Target, a bacterial DUF1330 domain-containing protein: MEENHQNINKEGLAVLSTFDESTPVFMLNYLNYKEQVSSTGKTGKETYKEYMKAAFPFFQKIEAEIIFKGKPMTTIIGPSEEKLWDEVLIVKYANKNEFFKLMQFKEYPRELRASALSDSRLICCKL

Starting antibody Fv: VH: QVQLVQSGAEVKKPGASVKVSCKAFGYISKFNADHWVRQAPGQGLEWVGWIQPFLEIENYAQKFQGRVTMTRDTSISTAYMELSRLRSDDTAVYYCARLPRPGLPEFIWGQGTMVTVSS VL: DIQMTQSPSSVSASVGDRVTIACRASESIDKYLNWYQQRPGKAPQLLIYAASSLKSGVPSRFSGSGSGTDFTLTINSLQPEDFATYYCQQVNSGSGTFGGGTKLEIK

The predicted pose of the binder on its target:
Amino acid sequence: MEENHQNINKEGLAVLSTFDESTPVFMLNYLNYKEQVSSTGKTGKETYKEYMKAAFPFFQKIEAEIIFKGKPMTTIIGPSEEKLWDEVLIVKYANKNEFFKLMQFKEYPRELRASALSDSRLICCKL
Amino acid sequence: QVQLVQSGAEVKKPGASVKVSCKAFGYISKFNADHWVRQAPGQGLEWVGWIQPFLEIENYAQKFQGRVTMTRDTSISTAYMELSRLRSDDTAVYYCARLPRPGLPEFIWGQGTMVTVSS
Amino acid sequence: DIQMTQSPSSVSASVGDRVTIACRASESIDKYLNWYQQRPGKAPQLLIYAASSLKSGVPSRFSGSGSGTDFTLTINSLQPEDFATYYCQQVNSGSGTFGGGTKLEIK
């Protein structure tokens, strides 16, 4: 369960690669934070904030921006017993190539991101 | 088109604080970072730091850690830099700067604010 | 923080001359380097980004080169309006540090 939420889905990347060169891409991030990151003693939320600080210079190098950040509060329609995600982020990329540029930065803080999360999804959308 | 207009010149004594404002006119994404750069008379450019208040992240140059606080009031599109425990070597022109949009490397700069620290 | 060392600190030249300004980073910054021109009393203006890419509207007599740790700005056939101070800035890390500047003066 924990390791699967961090695995790159090669089939999903293949679908993304078929998008037109100019089509905006919306990446929906669903995040559950660890209570504590054992190596540092910090919370997952604190660690994810550190990740965002470390990642921000890389986002400055590409055409991307966060267009939504919010905390799920309650289920209006659907099973009320299910645990809500801790946070939802939506990042707009100008096109697929801007997302691929981000993936190609050697020093991008991937391990810091992974260490913060107990569960996650990254779902690609287009209009 | 974004235009940045800063508050006027200030004269302060050592030990005091100063708060410089930077109002943005034109379209501004709330996701842009506010950068601050200073320049002492006859000296080069020195990066002070940046904030991204929507993400609650900041990065201050090490020499300013503990003395600088950067904020933004998004309701009036105004960024602030406050520098405390002023010393004579803090005498400088302070610039705000902003990227007009993500991925474009060109900063838009304010006109600068002269801060003079003298006893 | 990445340190940026710029040389020379000043240069005297005549209209029509070719001038080269060097900038060195304390660690590799790939090509993430900007060059600025600053006239007295004005905010800096971007000339070159990504080490070699000319900003729109900047005359073609300006060029940049380099990657990794060593970078140059070259001004071919110097014009009267080019007498200013020039700065490099690394934009690879989150810190955005500048070189010490090069003052270009008319001889």

The site spans a helical stretch from Lys49 to Lys61, a short loop at Ile62 and Glu63, and a strand from Ala64 to Lys69. Antibody residues carry H: for the heavy chain or L: for the light chain, and target residues have no prefix. Numbering is sequential along each chain.

All structures and binding effects here are computed, not measured. Each design applies swaps to the reference, the best design so far.

## Design 1

What follows from swapping H:phenylalanine 31 to tryptophan and H:glutamate 58 to tyrosine? The modelled interaction is about as strong, so the start remains the reference. H:Phe31 rests against Ile66, whereas the larger tryptophan spans Ile66 to Lys69 and hydrogen-bonds to the Ile66 backbone, with no evident benefit. H:Tyr58 keeps a bond to Lys53 made through its own backbone.

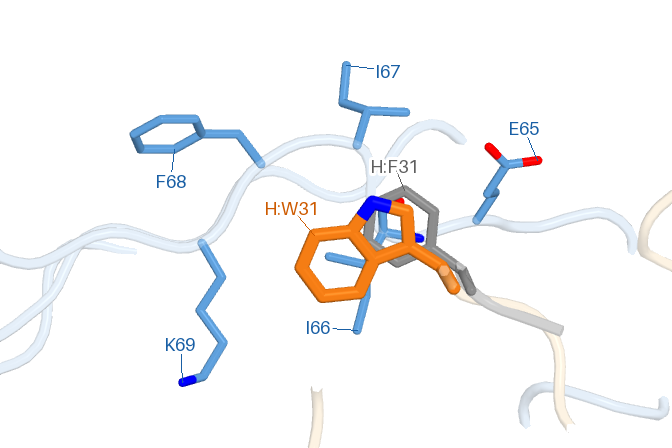
H:Phenylalanine 31 to tryptophan, with the old side chain gray, the new one orange and target residues Glu65 to Lys69 blue. Each close-up shows one of several predicted models, with close polar atoms joined by dashes; some don't hold up in repeat predictions, and the text doesn't count them.

## Design 2

How about H:isoleucine 57 to glutamine with L:glycine 94 to methionine? This pair is expected to reduce affinity sharply and is dropped. H:Ile57 nestles among Lys49, Met52, Lys53 and Phe56, while L:Gly94 grazes Pro57. The variant cannot be placed reliably, but a polar amide may suit that hydrophobic contact poorly, or methionine may crowd the helix.

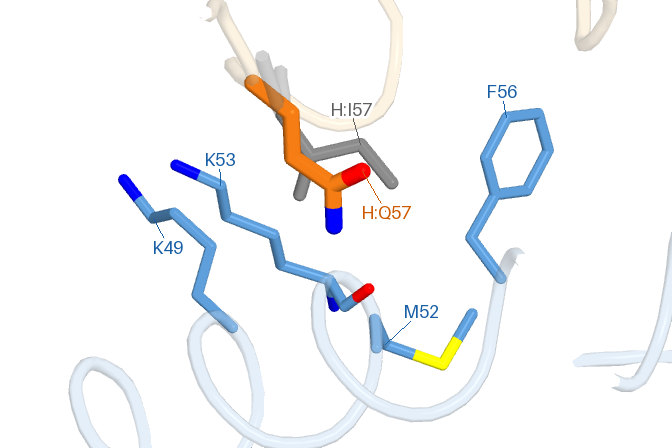
H:Isoleucine 57 to glutamine, with Lys49, Met52, Lys53 and Phe56.

## Design 3

What happens with H:leucine 99 to threonine, H:proline 105 to leucine and H:glutamate 106 to valine? The modelled interaction gets much stronger, and this becomes the reference. H:Pro105 has no lasting contact, but H:Leu105 lies against Gln60 and Lys61. H:Thr99 loses a faint touch on Gln60, and H:Val106, like the glutamate, has no regular partner. The added reach of H:Leu105 plausibly helps, though any of the swaps could reshape the loop.

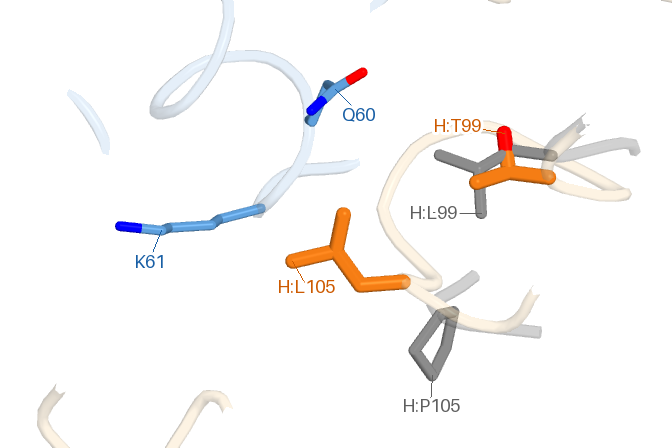
H:Proline 105 to leucine and H:leucine 99 to threonine, with Gln60 and Lys61.

## Design 4

Where do H:tryptophan 50 to tyrosine, H:phenylalanine 54 to glutamate and H:glycine 103 to lysine lead? The modelled interaction gets weaker, and the reference stands. H:Tyr50 still meets Phe56, but H:Glu54 gives up Ile66 and only skims Lys69. H:Lys103 loses glycine's backbone-to-backbone hydrogen bond with Ile62, which may require a loop shape that glycine adopts more easily.

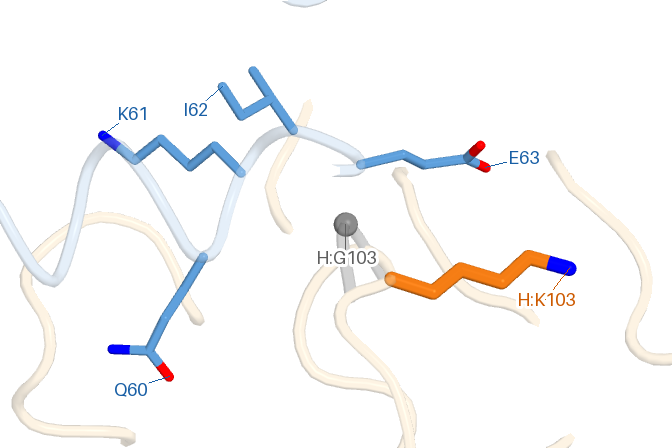
H:Glycine 103 to lysine, with Gln60, Lys61, Ile62 and Glu63.

## Design 5

What if the swaps are H:tryptophan 50 to threonine and L:tyrosine 32 to aspartate? They are expected to reduce affinity greatly, so neither is kept. In the reference, H:Trp50 leans on Phe56 and L:Tyr32 on Lys61. No trustworthy arrangement emerges for the variant, perhaps because small polar side chains cannot replace broad aromatic faces.

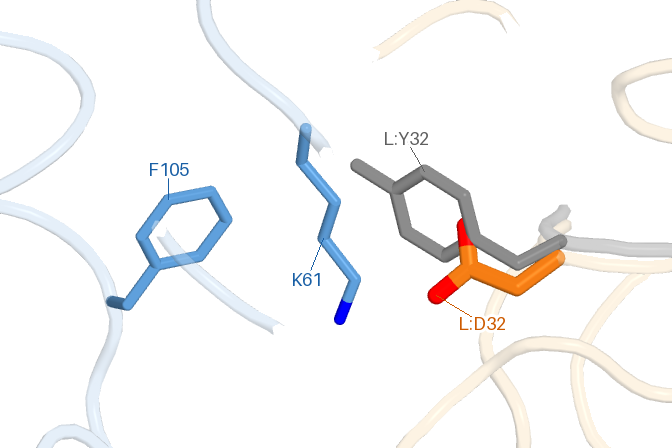
L:Tyrosine 32 to aspartate, laid onto the reference pose, with Lys61 and Phe105.

## Design 6

How do H:tryptophan 50 to isoleucine and H:leucine 105 to tryptophan fare? The modelled interaction gets far weaker, leaving the reference in place. H:Ile50 still contacts Phe56, but H:Trp105 holds only Gln60, losing Lys61. The antibody shifts, and H:Ser29 loses its hydrogen bond to Glu65. Removing bulk in one place and adding it in another may upset the fit.

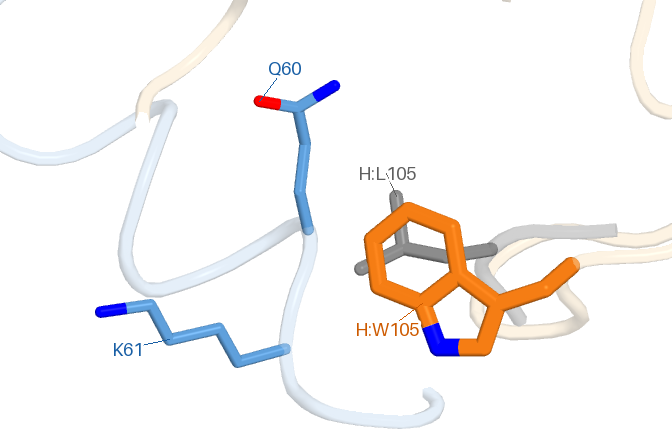
H:Leucine 105 to tryptophan, with Gln60 and Lys61 and the old binder laid onto the new pose.

## Design 7

What comes of H:arginine 101 to glutamine, L:serine 93 to aspartate and L:glycine 94 to arginine? The set is expected to reduce affinity and is discarded. H:Gln101 loses a marginal contact with Glu63, and L:Asp93 still just brushes Pro57. L:Arg94 reaches Lys53 and Pro57, while H:Asn59 loses Lys53. Putting positive charge beside a lysine, or removing it near a glutamate, could be the cost.

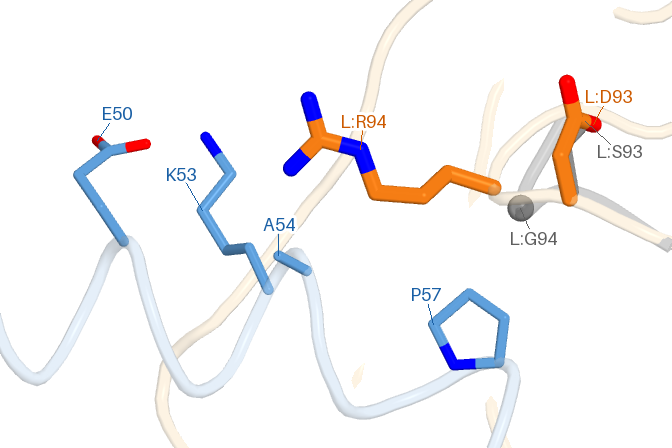
L:Glycine 94 to arginine and L:serine 93 to aspartate, with Glu50, Lys53, Ala54 and Pro57.

## Design 8

And H:tyrosine 27 to serine, H:asparagine 59 to glutamine and H:leucine 105 to glutamine? Predicted affinity is about level, so the reference stays. H:Ser27 sheds only a glancing contact with Glu65, H:Gln59 retains Lys53, and H:Gln105 covers Gln60 and Lys61 as leucine does. At that last position, size may matter more than hydrophobicity.

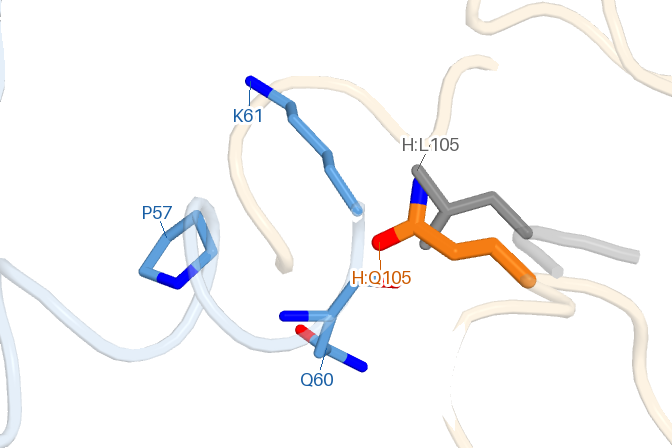
H:Leucine 105 to glutamine, with Pro57, Gln60 and Lys61.

## Design 9

What if H:leucine 105 to glutamine comes instead with H:glutamine 52 to asparagine and H:glycine 103 to alanine? The modelled interaction gets much weaker, and the swaps are dropped. The shorter H:Asn52 scarcely reaches Phe56, and H:Gln105 bonds to the Gln60 backbone but leaves Lys61. H:Ala103 touches Ile62 and Glu63 without glycine's backbone bond. That loss echoes design 4, making it a likely contributor.

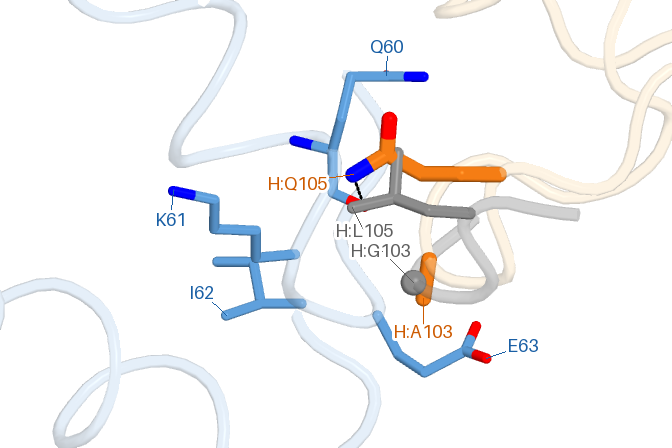
H:Glycine 103 to alanine and H:leucine 105 to glutamine, with Gln60, Lys61, Ile62 and Glu63.

## Design 10

How do H:glutamine 52 to asparagine, H:phenylalanine 54 to glutamate and L:asparagine 92 to tyrosine combine? Expected affinity hardly moves, and the reference holds. The heavy-chain swaps again loosen contact with Phe56 and the strand. L:Tyr92 keeps its backbone bond to Lys61, trades the side-chain bond for packing, and hydrogen-bonds to Glu107. Gains may offset losses, or all may be minor.

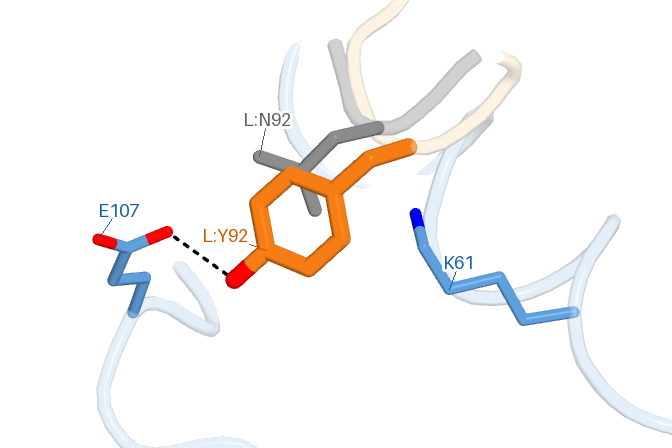
L:Asparagine 92 to tyrosine, with Lys61 and Glu107.

## Design 11

What about H:asparagine 32 to glutamine with H:glutamine 52 to valine? The pair is expected to enhance affinity, giving a new reference. Neither H:Asn32 nor H:Gln32 engages the target consistently. H:Val52 sits against Phe56 as glutamine does, and a compact hydrophobic group may suit that ring better. Nearby, H:Phe31 trades Phe59 and Glu65 for Lys69, and H:Ser29 releases Glu65.

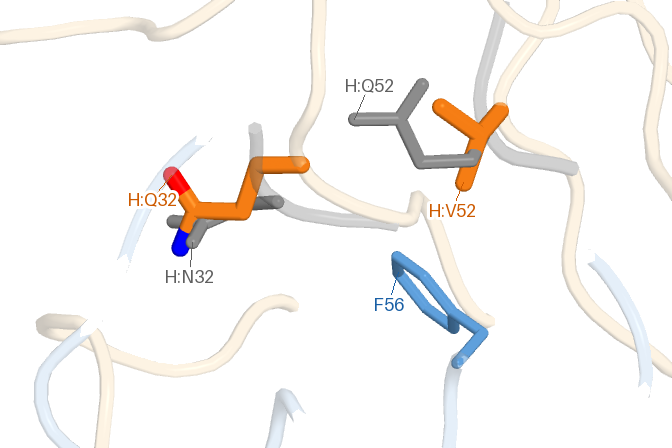
H:Glutamine 52 to valine and H:asparagine 32 to glutamine, with Phe56.

## Design 12

What results from H:glutamine 32 to asparagine, H:phenylalanine 54 to glutamate and H:glutamate 58 to leucine? The modelled interaction gets stronger, and all three enter the reference. H:Asn32 remains without a partner. H:Phe54 has no stable contact by now, so there is probably little to lose, and glutamate grazes the positive Lys69. H:Leu58 preserves the backbone bond to Lys53. H:Ile57 gains Lys49, while H:Arg101 loses a salt bridge to Glu63. These contacts do not clearly explain the gain.

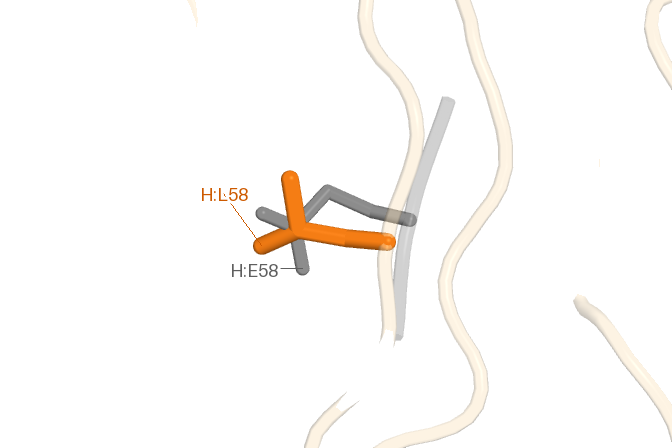
H:Glutamate 58 to leucine, with no target residue near enough to draw.

## Design 13

Where do H:phenylalanine 31 to leucine, H:leucine 55 to tyrosine and H:glutamate 56 to threonine take the design? The modelled interaction gets far weaker, so none is kept. In the reference, H:Phe31 and H:Leu55 share Ile66 and Lys69, H:Leu55 also meets Met52, and H:Glu56 forms a salt bridge with Lys49. The variant's placement is uncertain, so disrupted packing and lost charge pairing are only possible causes.

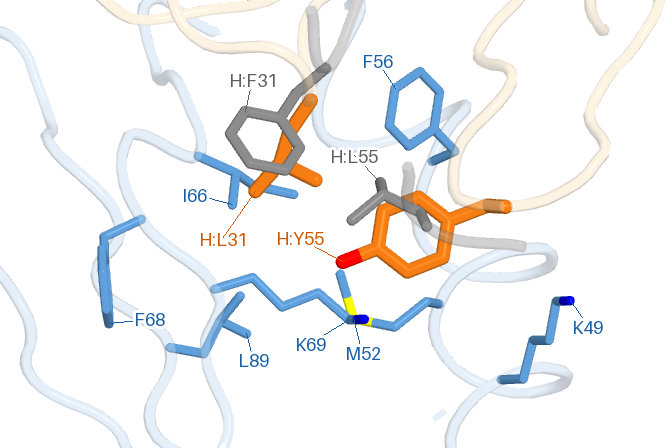
H:Leucine 55 to tyrosine and H:phenylalanine 31 to leucine, with target residues including Met52, Phe56, Ile66 and Lys69.

## Design 14

What do H:glutamate 56 to glutamine and H:proline 102 to valine do? They are expected to reduce affinity, and the reference is unchanged. Neutral H:Gln56 still touches Lys49 but cannot form the salt bridge. H:Val102 keeps Glu65 but loses Glu63, and lacks proline's rigidity. Either swap could be responsible.

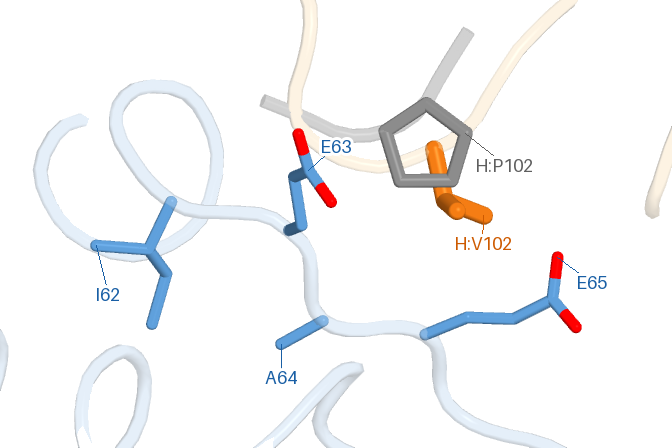
H:Proline 102 to valine, with Ile62, Glu63, Ala64 and Glu65.

## What the predictions favor

Design 12 is the best overall, with a modelled interaction much stronger than the start's: VH: QVQLVQSGAEVKKPGASVKVSCKAFGYISKFNADHWVRQAPGQGLEWVGWIVPELEILNYAQKFQGRVTMTRDTSISTAYMELSRLRSDDTAVYYCARTPRPGLLVFIWGQGTMVTVSS VL: DIQMTQSPSSVSASVGDRVTIACRASESIDKYLNWYQQRPGKAPQLLIYAASSLKSGVPSRFSGSGSGTDFTLTINSLQPEDFATYYCQQVNSGSGTFGGGTKLEIK

It differs from the start by H:Val52, H:Glu54, H:Leu58, H:Thr99, H:Leu105 and H:Val106. In its confidently predicted interface, H:Thr99 also hydrogen-bonds to Gln60.

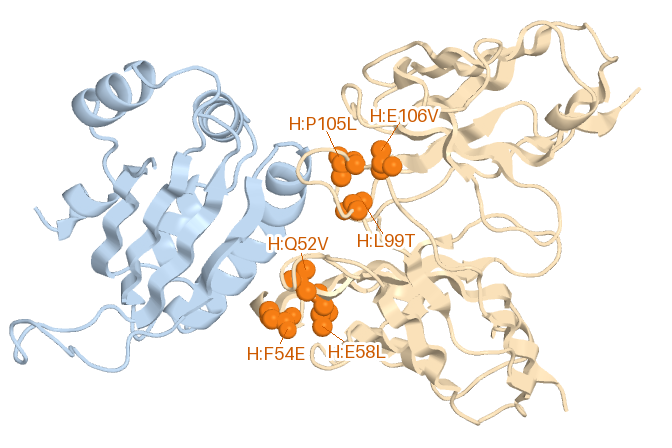
The final complex, with the target pale blue, the binder pale orange and side chains that differ from the start as orange spheres.

The predictions favor a hydrophobic surround for Phe56, built from small H:Ala33, aromatic H:Trp50 and aliphatic H:Val52 and H:Ile57. H:Leu55 and an aromatic ring at H:Phe31 extend that surface to Ile66 and Lys69. Along the helix, they favor acidic H:Glu56 opposite Lys49, a medium-sized side chain such as H:Leu105 across Gln60 and Lys61, and L:Tyr32 and L:Asn92 around Lys61. The backbone bond from H:Leu58 to Lys53 tolerates varied side chains, whereas the one from H:Gly103 to Ile62 appears to need glycine.

Because swaps come in groups, each warning is an inference. The predictions argue against shrinking H:Trp50, adding a side chain at H:Gly103, neutralizing H:Glu56, making H:Ile57 polar, removing the ring of L:Tyr32, or forcing bulky groups in at H:Leu55, H:Leu105 or L:Gly94.